How one small binder changes, step by step, against a PIN domain-containing protein

The target here is a PIN domain-containing protein from Bacteroides caecimuris, and the binder is a 94-residue minibinder.

Target sequence: MATLSKASVYTVAPTDSFFFDTNIWMLLFAPIANVNYHRQNIYGTLLSNIQNSNAKIKINSLVVSEFINAYLKLSFKLWQDASGNYSTEYKKDFKGTEEYLEAVEEAKDNIKVILGITQKITDGFISVNLDKIISDIIDRDFNDAYYIEMCKINKLKLVTDDSDLLSSTDDIEIITERKL

Starting binder, the first baseline: DDEDDEDDEELEKLIEEVKQILRRFAYLLRAIGSKANIDPIEQLEKHVKAVKRRVKYFSGDEEERKKIFEVMDKALEELLKIIKEYKKKKKKKK

Folding the sequences together gives this model.
Amino acid sequence: MATLSKASVYTVAPTDSFFFDTNIWMLLFAPIANVNYHRQNIYGTLLSNIQNSNAKIKINSLVVSEFINAYLKLSFKLWQDASGNYSTEYKKDFKGTEEYLEAVEEAKDNIKVILGITQKITDGFISVNLDKIISDIIDRDFNDAYYIEMCKINKLKLVTDDSDLLSSTDDIEIITERKL
Amino acid sequence: DDEDDEDDEELEKLIEEVKQILRRFAYLLRAIGSKANIDPIEQLEKHVKAVKRRVKYFSGDEEERKKIFEVMDKALEELLKIIKEYKKKKKKKK
């Protein structure tokens, strides 16, 4: 069973190693108008505490890919909302616009900052229990199942605000402000 | 008079939310700036520009957007002072 620790009161140890899921990076670095300020402040304080210690945050290619894609997808949705034209398509109509180019530069700037405060690790494709990951997709997204297996193998503390991850039966530590 | 207060109350709540987002980001940049080998002043300015772009899409009223942008510009000036003072402290310690 996963061990749940509340993000707002978690005391960072200098030997801690963390893995932030993509939604936490989006919460902290994407300028989203409907953001939960309370949650943003809690995870921002956690990040600040980590940076004031010797603890580490690990990041892999899946998180980078998800962040960039989520950022650009959000920008596309906001662009559609502003015009009221929902018949537009991402590749056909949005790519190449000034709004798309600005969103790409923003995503690149944010990723550079994120990479500057994290340590890259491999996704461990030959090491993770891929059969378990695949069997788990009936209940959760493939990448979420993957992150759990990565945290288990690499002894990382998973930081997330996604309630779907909290029901994990794996022996990992999850740091969250979300309740079951 | 009461009707004006209600309209201003909703705008003030949005303004305070935007200010808190910017303040939190400035504190984050202050905490990570030296470790990330980034210029926190440049990054804060870029973030304010990005938030203004998002507010442009969510505000339904051009006059409300102007008020929010004016508050954001003032908040940016305050936050840049905080970051500059942090850089002075760090430089002085060395």
């Amino acid at each position: 069973m996963a061990t749940l620790s509340k993000a707002s009161v978690y005391t960072v140890a200098p030997t801690d190693s963390f893995f932030f899921d993509t939604n936490i990076w989006m919460l902290l670095f994407a300028p989203i108008a409907n953001v939960n300020y309370h949650r943003q402040n809690i995870y921002g304080t956690l990040l600040s505490n980590i940076q004031n210690s010797n603890a580490k945050i690990k990041i892999n290619s899946l998180v980078v890919s998800e962040f960039i894609n989520a950022y650009l997808k959000l920008s596309f949705k906001l662009w559609q909302d502003a015009s009221g034209n929902y018949s537009t398509e991402y590749k056909k109509d949005f790519k190449g616009t000034e709004e798309y180019l600005e969103a790409v530069e923003e995503a690149k700037d944010n990723i550079k900052v994120i990479l500057g405060i994290t340590q890259k690790i491999t996704d461990g494709f030959i090491s993770v229990n891929l059969d378990k990951i695949i069997s788990d997709i009936i209940d959760r997204d493939f990448n979420d199942a993957y992150y759990i297996e990565m945290c288990k193998i690499n002894k990382l503390k998973l930081v997330t605000d996604d309630s779907d991850l909290l029901s994990s039966t794996d022996d990992i530590e999850i740091i969250t402000e979300r309740k079951l | 008079d009461d009707e004006d207060d209600e309209d201003d109350e909703e705008l003030e709540k949005l303004i305070e939310e935007v200010k808190q987002i910017l303040r939190r980001f400035a504190y984050l940049l202050r905490a990570i700036g030296s470790k990330a080998n980034i210029d926190p002043i440049e990054q804060l300015e870029k973030h304010v520009k990005a938030v203004k772009r998002r507010v442009k899409y969510f505000s339904g009223d051009e006059e409300e957007r102007k008020k929010i942008f004016e508050v954001m510009d003032k908040a940016l000036e305050e936050l840049l002072k905080i970051i500059k003072e942090y850089k002075k402290k760090k430089k002085k310690k060395k």

Nothing here has been measured at the bench; every structure, contact and effect is a computed prediction.

Does the substitution I38R tend to improve or spoil binding to the target? Ile38 sits in the loop between the binder's first two helices, where it rests against the target's Val113. The arginine is predicted to spoil binding badly, so the baseline stays as it was. The model no longer settles on a dependable way of docking the two proteins. A likely reason is that a long, charged side chain is a poor replacement for a greasy one beside valine.

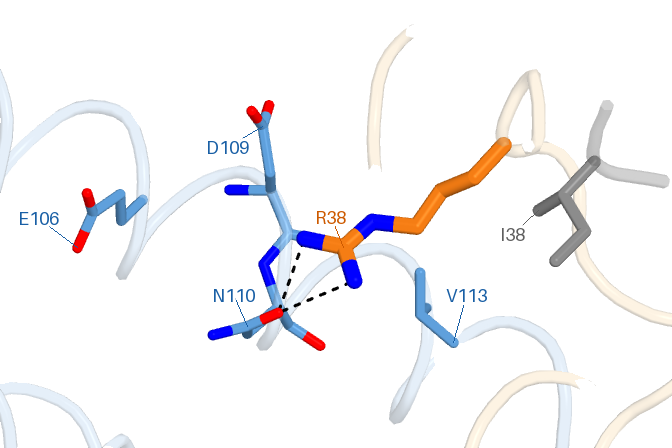
I38R, with the old side chain in gray, the new one in orange, and the target's Glu106, Asp109, Asn110 and Val113 in blue. These views use one predicted model apiece and draw its polar contacts as dashes; only those that persist from model to model count as bonds in the text.

What does R24H do to binding? Arg24 is on the binder's first helix and lies along the target's Gln40. The swap is expected to leave binding about where it was, and the baseline keeps its arginine. His24 still lies against Gln40 and also reaches the target's Asn41. Both side chains are polar and find similar polar company, which may be why so little changes.

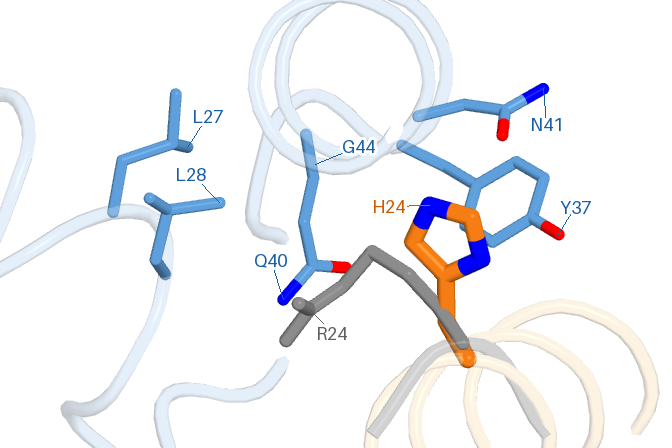
R24H on the binder's first helix, near the target's Leu27, Leu28, Tyr37, Gln40, Asn41 and Gly44.

Does the R54F variant outperform the baseline? Arg54, on the binder's second helix, touches the target's Leu78 and forms a salt bridge with its Glu106. Yes, the phenylalanine version is predicted to bind better, and it becomes the new baseline. Phe54 gives up the salt bridge but nestles among the target's Pro31, Tyr71, Leu74 and Leu78. Neighboring Arg53 picks up contact with the target's Ala103, while the binder's Ile21 loses its contact with the target's Val35. The probable gain is a large aromatic ring in a mostly greasy pocket.

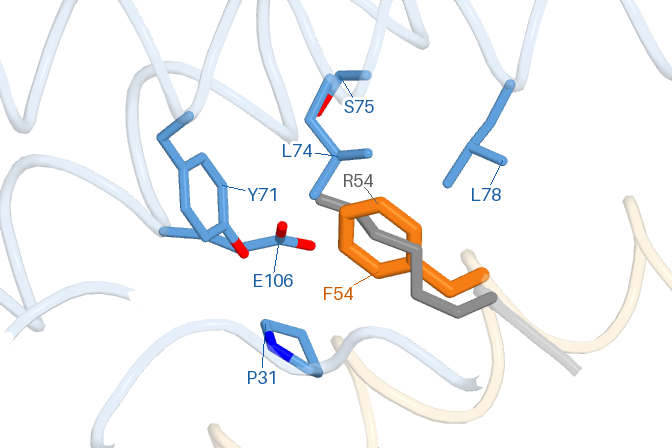
R54F on the binder's second helix, near the target's Pro31, Tyr71, Leu74, Ser75, Leu78 and Glu106.

Does R53K reduce how well the binder holds onto the target? In the baseline, Arg53 hydrogen-bonds to the target's Ser75, lies against Glu102, Ala103 and Glu106, and forms a salt bridge with Glu106. Yes, the predicted hold is weaker, so the arginine stays. Lys53 keeps the salt bridge but loses the rest, and the binder's Phe54 lets go of the target's Tyr71. Positive charge alone, it seems, does not replace everything arginine does here.

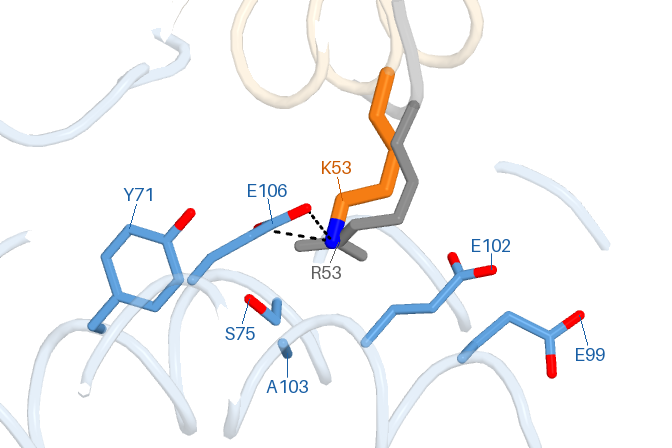
R53K on the binder's second helix, near the target's Tyr71, Ser75, Glu99, Glu102, Ala103 and Glu106.

True or false: F54A makes for a weaker binder? This step revisits the phenylalanine now in the baseline, which sits against the target's Pro31, Tyr71, Leu74 and Leu78. True, by prediction: binding gets worse, and Phe54 remains. Ala54 only grazes the target's Pro31, Ile32 and Leu78. Elsewhere, the binder's Lys35 loses its hydrogen bond to the backbone of the target's Ser53, and Arg53 loses its contacts with Ser75 and Glu102. Alanine is probably just too small to fill the space.

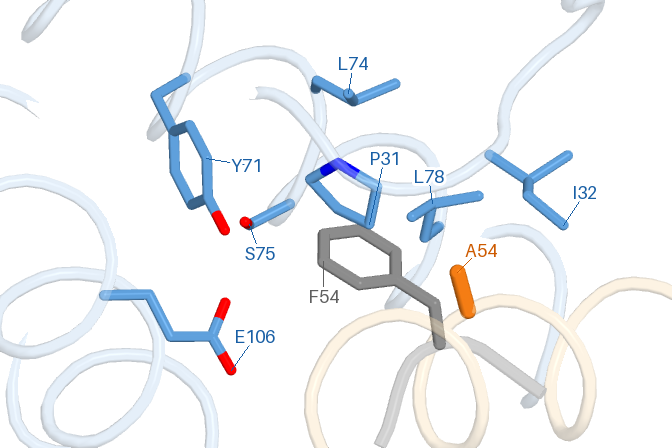
F54A on the binder's second helix, near the target's Pro31, Ile32, Tyr71, Leu74, Ser75, Leu78 and Glu106.

Would Q43K improve binding or spoil it? Gln43 is on the binder's second helix, against the target's Val113. It seems to do neither: predicted binding is about the same, and the baseline keeps glutamine. Lys43 holds on to Val113 and adds a hydrogen bond to the target's Asn110. Against that, the binder's Lys35 loses a hydrogen bond to the backbone of Ser53, Ala36 loses touch with Gly116, and Lys46 sits less closely on Asp109. The gain and the losses may roughly cancel.

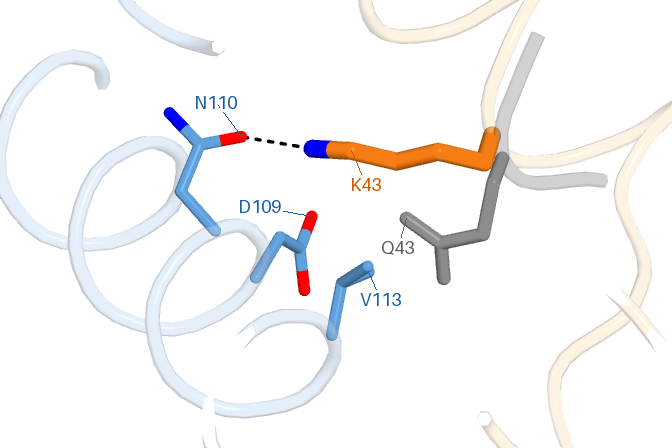
Q43K on the binder's second helix, near the target's Asp109, Asn110 and Val113.

What happens to binding with R24S? Arg24 now lies against the target's Gln40, Asn41 and Gly44. Trading it for a much smaller residue is predicted to leave binding about unchanged, and the baseline stands. Ser24 drops all three contacts and touches the target's Tyr37 instead. In this version of the binder, then, the arginine's contacts appear to contribute little overall.

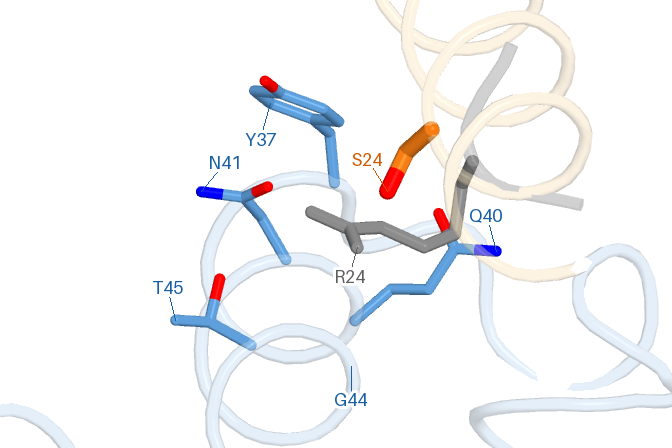
R24S on the binder's first helix, near the target's Tyr37, Gln40, Asn41, Gly44 and Thr45.

Does the L28S variant do better than the baseline? Leu28, one helical turn along from position 24, sits against the target's Phe29 and Leu47. No, it is predicted to bind worse, and leucine stays. Ser28 loses Phe29 and merely brushes the target's Leu47 and Ser48. A small polar side chain likely offers too little greasy surface to these neighbors.

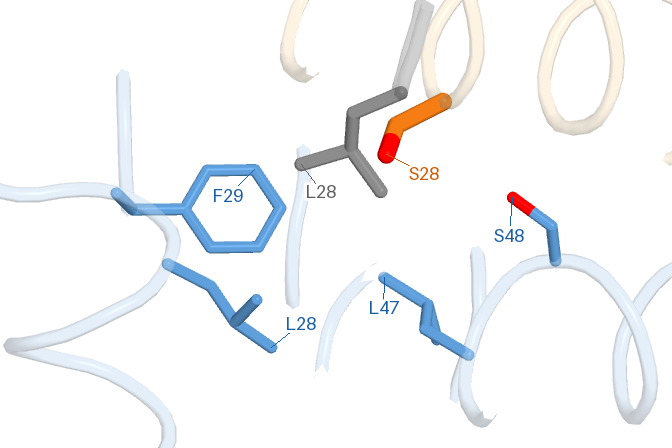
L28S on the binder's first helix, near the target's Leu28, Phe29, Leu47 and Ser48.

Does Y57D loosen the binder's hold? Tyr57 is toward the end of the binder's second helix, where it lies against the target's Leu78, Trp79, Ala82 and Glu99. Yes, and by a large margin in the predictions, so the tyrosine stays. No trustworthy docked arrangement emerges with Asp57. Aspartate removes the aromatic ring and puts a negative charge where Glu99 is already negative, and either change could hurt.

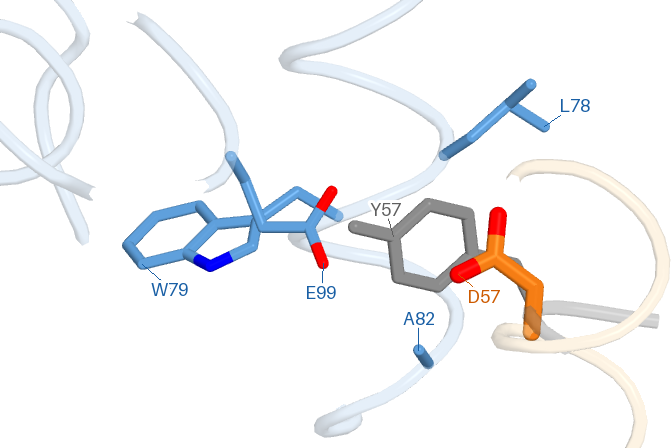
Y57D, with the variant laid onto the earlier design's pose, near the target's Leu78, Trp79, Ala82 and Glu99.

True or false: R53Q makes the binder weaker? Arg53 still has its hydrogen bond to the target's Ser75, its salt bridge with Glu106 and its contacts with Glu102, Ala103 and Glu106. True, and the predicted drop is large; the baseline is unchanged. The model can no longer place the binder with any assurance. Glutamine is polar but uncharged, so it cannot form the salt bridge that lysine kept at this position. That fits glutamine faring worse than lysine, though it may not account for the whole drop.

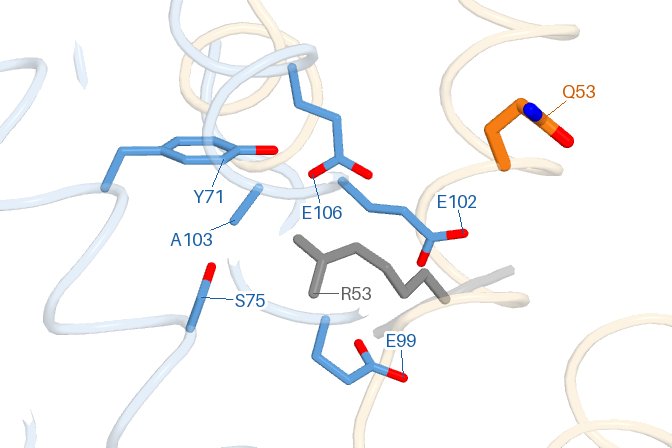
R53Q, with the variant laid onto the earlier design's pose, near the target's Tyr71, Ser75, Glu99, Glu102, Ala103 and Glu106.

Does L28R help binding or harm it? This step returns to Leu28 and its contacts with the target's Phe29 and Leu47. The prediction is serious harm, and leucine is kept again. With Arg28, the computed docking becomes unreliable. Serine was already a poor stand-in here, and a bulky charged side chain probably suits these greasy neighbors even less.

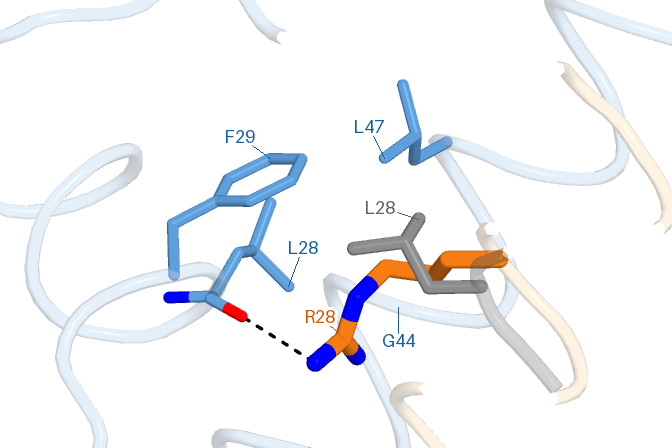
L28R on the binder's first helix, near the target's Leu28, Phe29, Gly44 and Leu47.

What does H47W do to binding? His47, on the binder's second helix, makes only slight contact with the target's Phe29 and Pro31. Tryptophan is predicted to strengthen binding, and H47W joins the baseline. Trp47 lies against Phe29 and hydrogen-bonds to the target's Asn110. Around it, the binder's Ile21 gains the target's Ala33, Phe25 gains Pro31, and Arg24 hydrogen-bonds to the backbone of Ala30. There are costs too: Leu28 loses Leu47, Ile32 loses Gln51, and Lys46 sits less snugly on Asp109. The larger aromatic side chain probably makes better use of the spot.

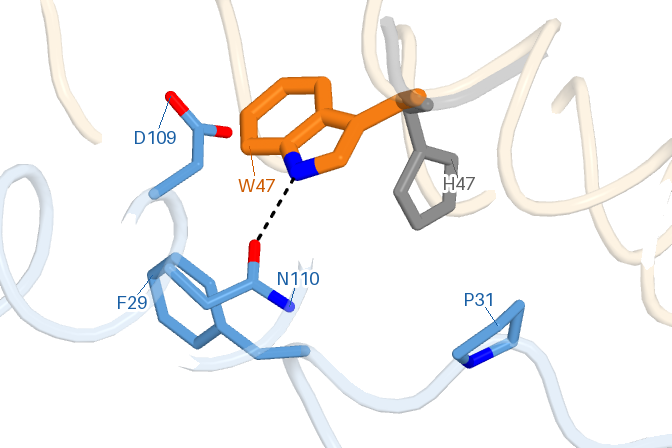
H47W on the binder's second helix, near the target's Phe29, Pro31, Asp109 and Asn110.

Does R24H outperform the baseline now that Phe54 and Trp47 are in place? Arg24 currently hydrogen-bonds to the backbone of the target's Leu27, Leu28 and Ala30, and lies against Gln40. Yes, this time histidine is predicted to bind better, and it is carried forward. His24 keeps only the hydrogen bond to the backbone of Leu28, but it sits against Leu28, Pro31 and Gln40. Some contacts elsewhere disappear: the binder's Ile21 with Ala33, Lys35 with Gln51, and Phe54 with Pro31. Histidine's ring may suit Leu28 and Pro31 better than arginine does, but the contacts do not fully explain the gain.

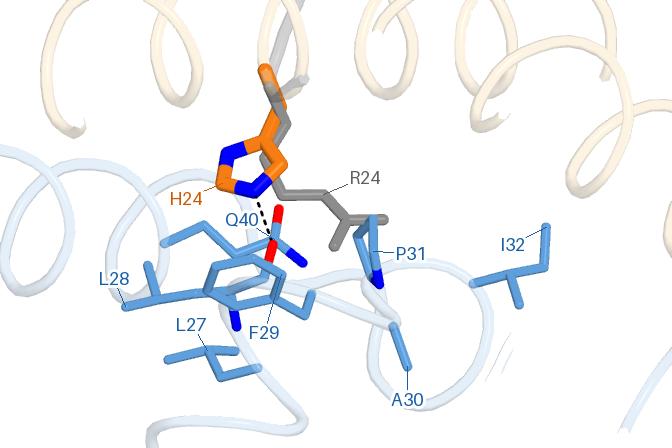
R24H in the updated binder, near the target's Leu27, Leu28, Phe29, Ala30, Pro31, Ile32 and Gln40.

Does S59A reduce the binder's grip? Ser59 lies in the loop just past the second helix and has no lasting contact with the target. No, the predicted grip is about the same, and serine stays. Ala59 makes no lasting contact either. Farther off, the binder's Lys35 regains the target's Gln51 while Gln20 loses Tyr37. A small change away from the interface would be expected to matter little.

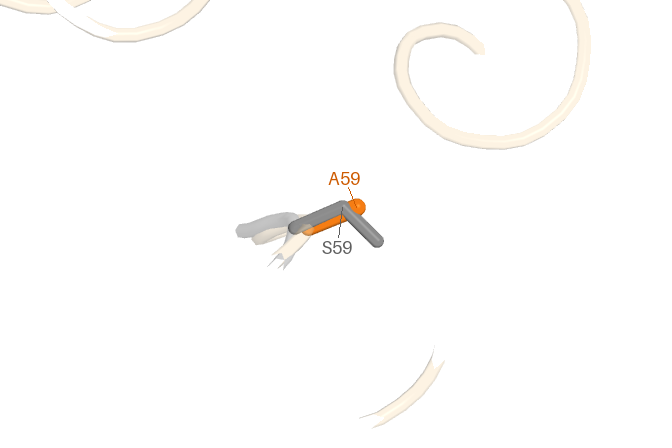
S59A in the loop after the binder's second helix, with no target residue close enough to be drawn.

True or false: D1S weakens the binder? Asp1 is the very first residue, in a loop with no steady contact with the target. False; predicted binding barely shifts, and the baseline keeps Asp1. Ser1 does not engage the target either. The substitution removes a negative charge, but seemingly too far from the interface to count.

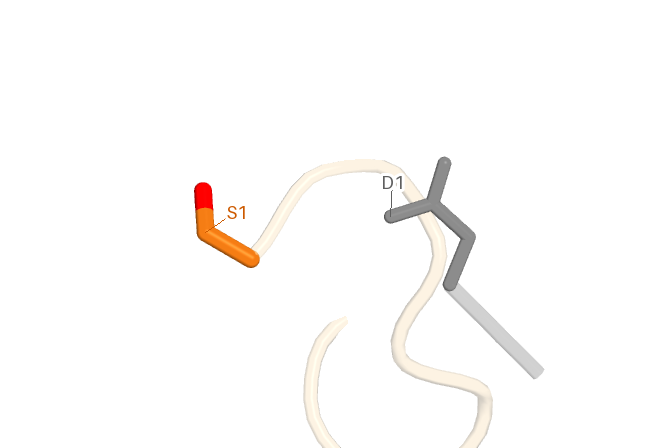
D1S at the start of the chain, with the old binder laid onto the new pose and no target residue close enough to be drawn.

Does K46D tend to improve or spoil binding? Lys46, on the binder's second helix, forms a salt bridge with the target's Asp109. The aspartate is predicted to spoil binding, so lysine stays. Asp46 places a negative charge near another one, and repulsion is the likely problem. The binder's Phe25 also loses the target's Phe29, and Gln43 loses a hydrogen bond to Asp109. New contacts from Ile32 to Val113 and from Lys35 to Gln51 do not appear to make up for this.

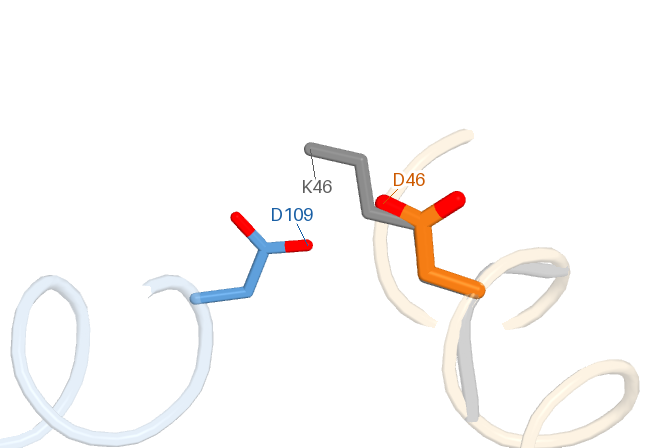
K46D on the binder's second helix, near the target's Asp109.

What does E16D do to binding? Glu16, on the binder's first helix, barely meets the target's Tyr37. Binding is predicted to stay about the same, and the baseline keeps glutamate. Asp16 has the same charge on a shorter side chain and loses even that faint contact, which was probably worth little.

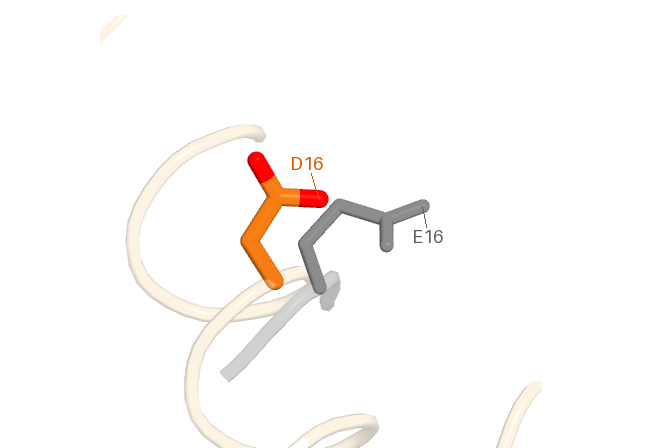
E16D on the binder's first helix, with no target residue close enough to be drawn.

The best design overall is therefore the starting binder with R54F, H47W and R24H, and it is predicted to bind far better than the start.

Final binder: DDEDDEDDEELEKLIEEVKQILRHFAYLLRAIGSKANIDPIEQLEKWVKAVKRFVKYFSGDEEERKKIFEVMDKALEELLKIIKEYKKKKKKKK

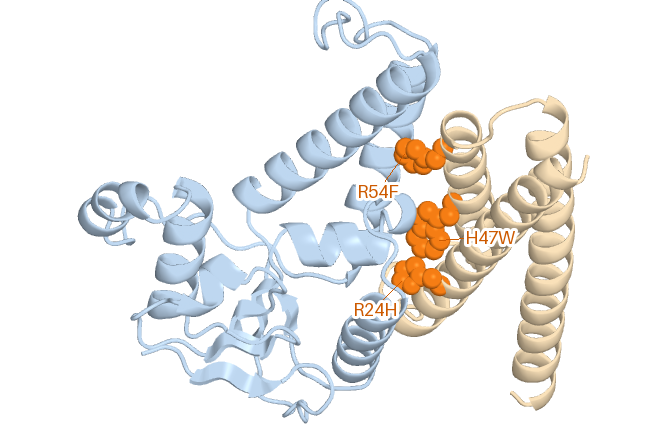
The whole final complex, with the target in pale blue, the binder in pale orange, and the side chains that differ from the start as orange spheres.

What does this target want from a binder? The predictions favor greasy and aromatic side chains across much of the interface, with positive charge placed where the target is acidic.

On the binder's second helix, position 54 favors a large aromatic side chain among the target's Ile32, Tyr71, Leu74 and Leu78: phenylalanine beats both arginine and alanine. Tryptophan is preferred to histidine at position 47, beside Phe29 and Asn110. Tyr57 belongs against Leu78, Trp79 and Ala82, and aspartate is a poor choice there. On the first helix, Leu28 should stay greasy, since serine weakens the predicted binding and arginine does far more damage. In the loop, Ile38 suits Val113 much better than arginine does.

Charge matters at two positions. Arg53 serves Ser75, Glu102 and Glu106 together; lysine is a partial substitute and glutamine a very poor one. Lys46 pairs with Asp109, so a negative charge there is best avoided.

Position 24 calls for more caution. Arginine, histidine and serine look much alike before Trp47 arrives, and histidine pulls ahead of arginine only afterward. Serine is not retried in that later setting, so the preference for histidine may depend on its surroundings. Position 43 tolerates either glutamine or lysine, and the single changes tried at positions 1, 16 and 59 hardly matter.

The practical advice the predictions favor is to fill the greasy pockets with large side chains, match the acidic patches with positive ones, keep charges off the greasy spots, and retest a neutral substitution once its neighbors have changed.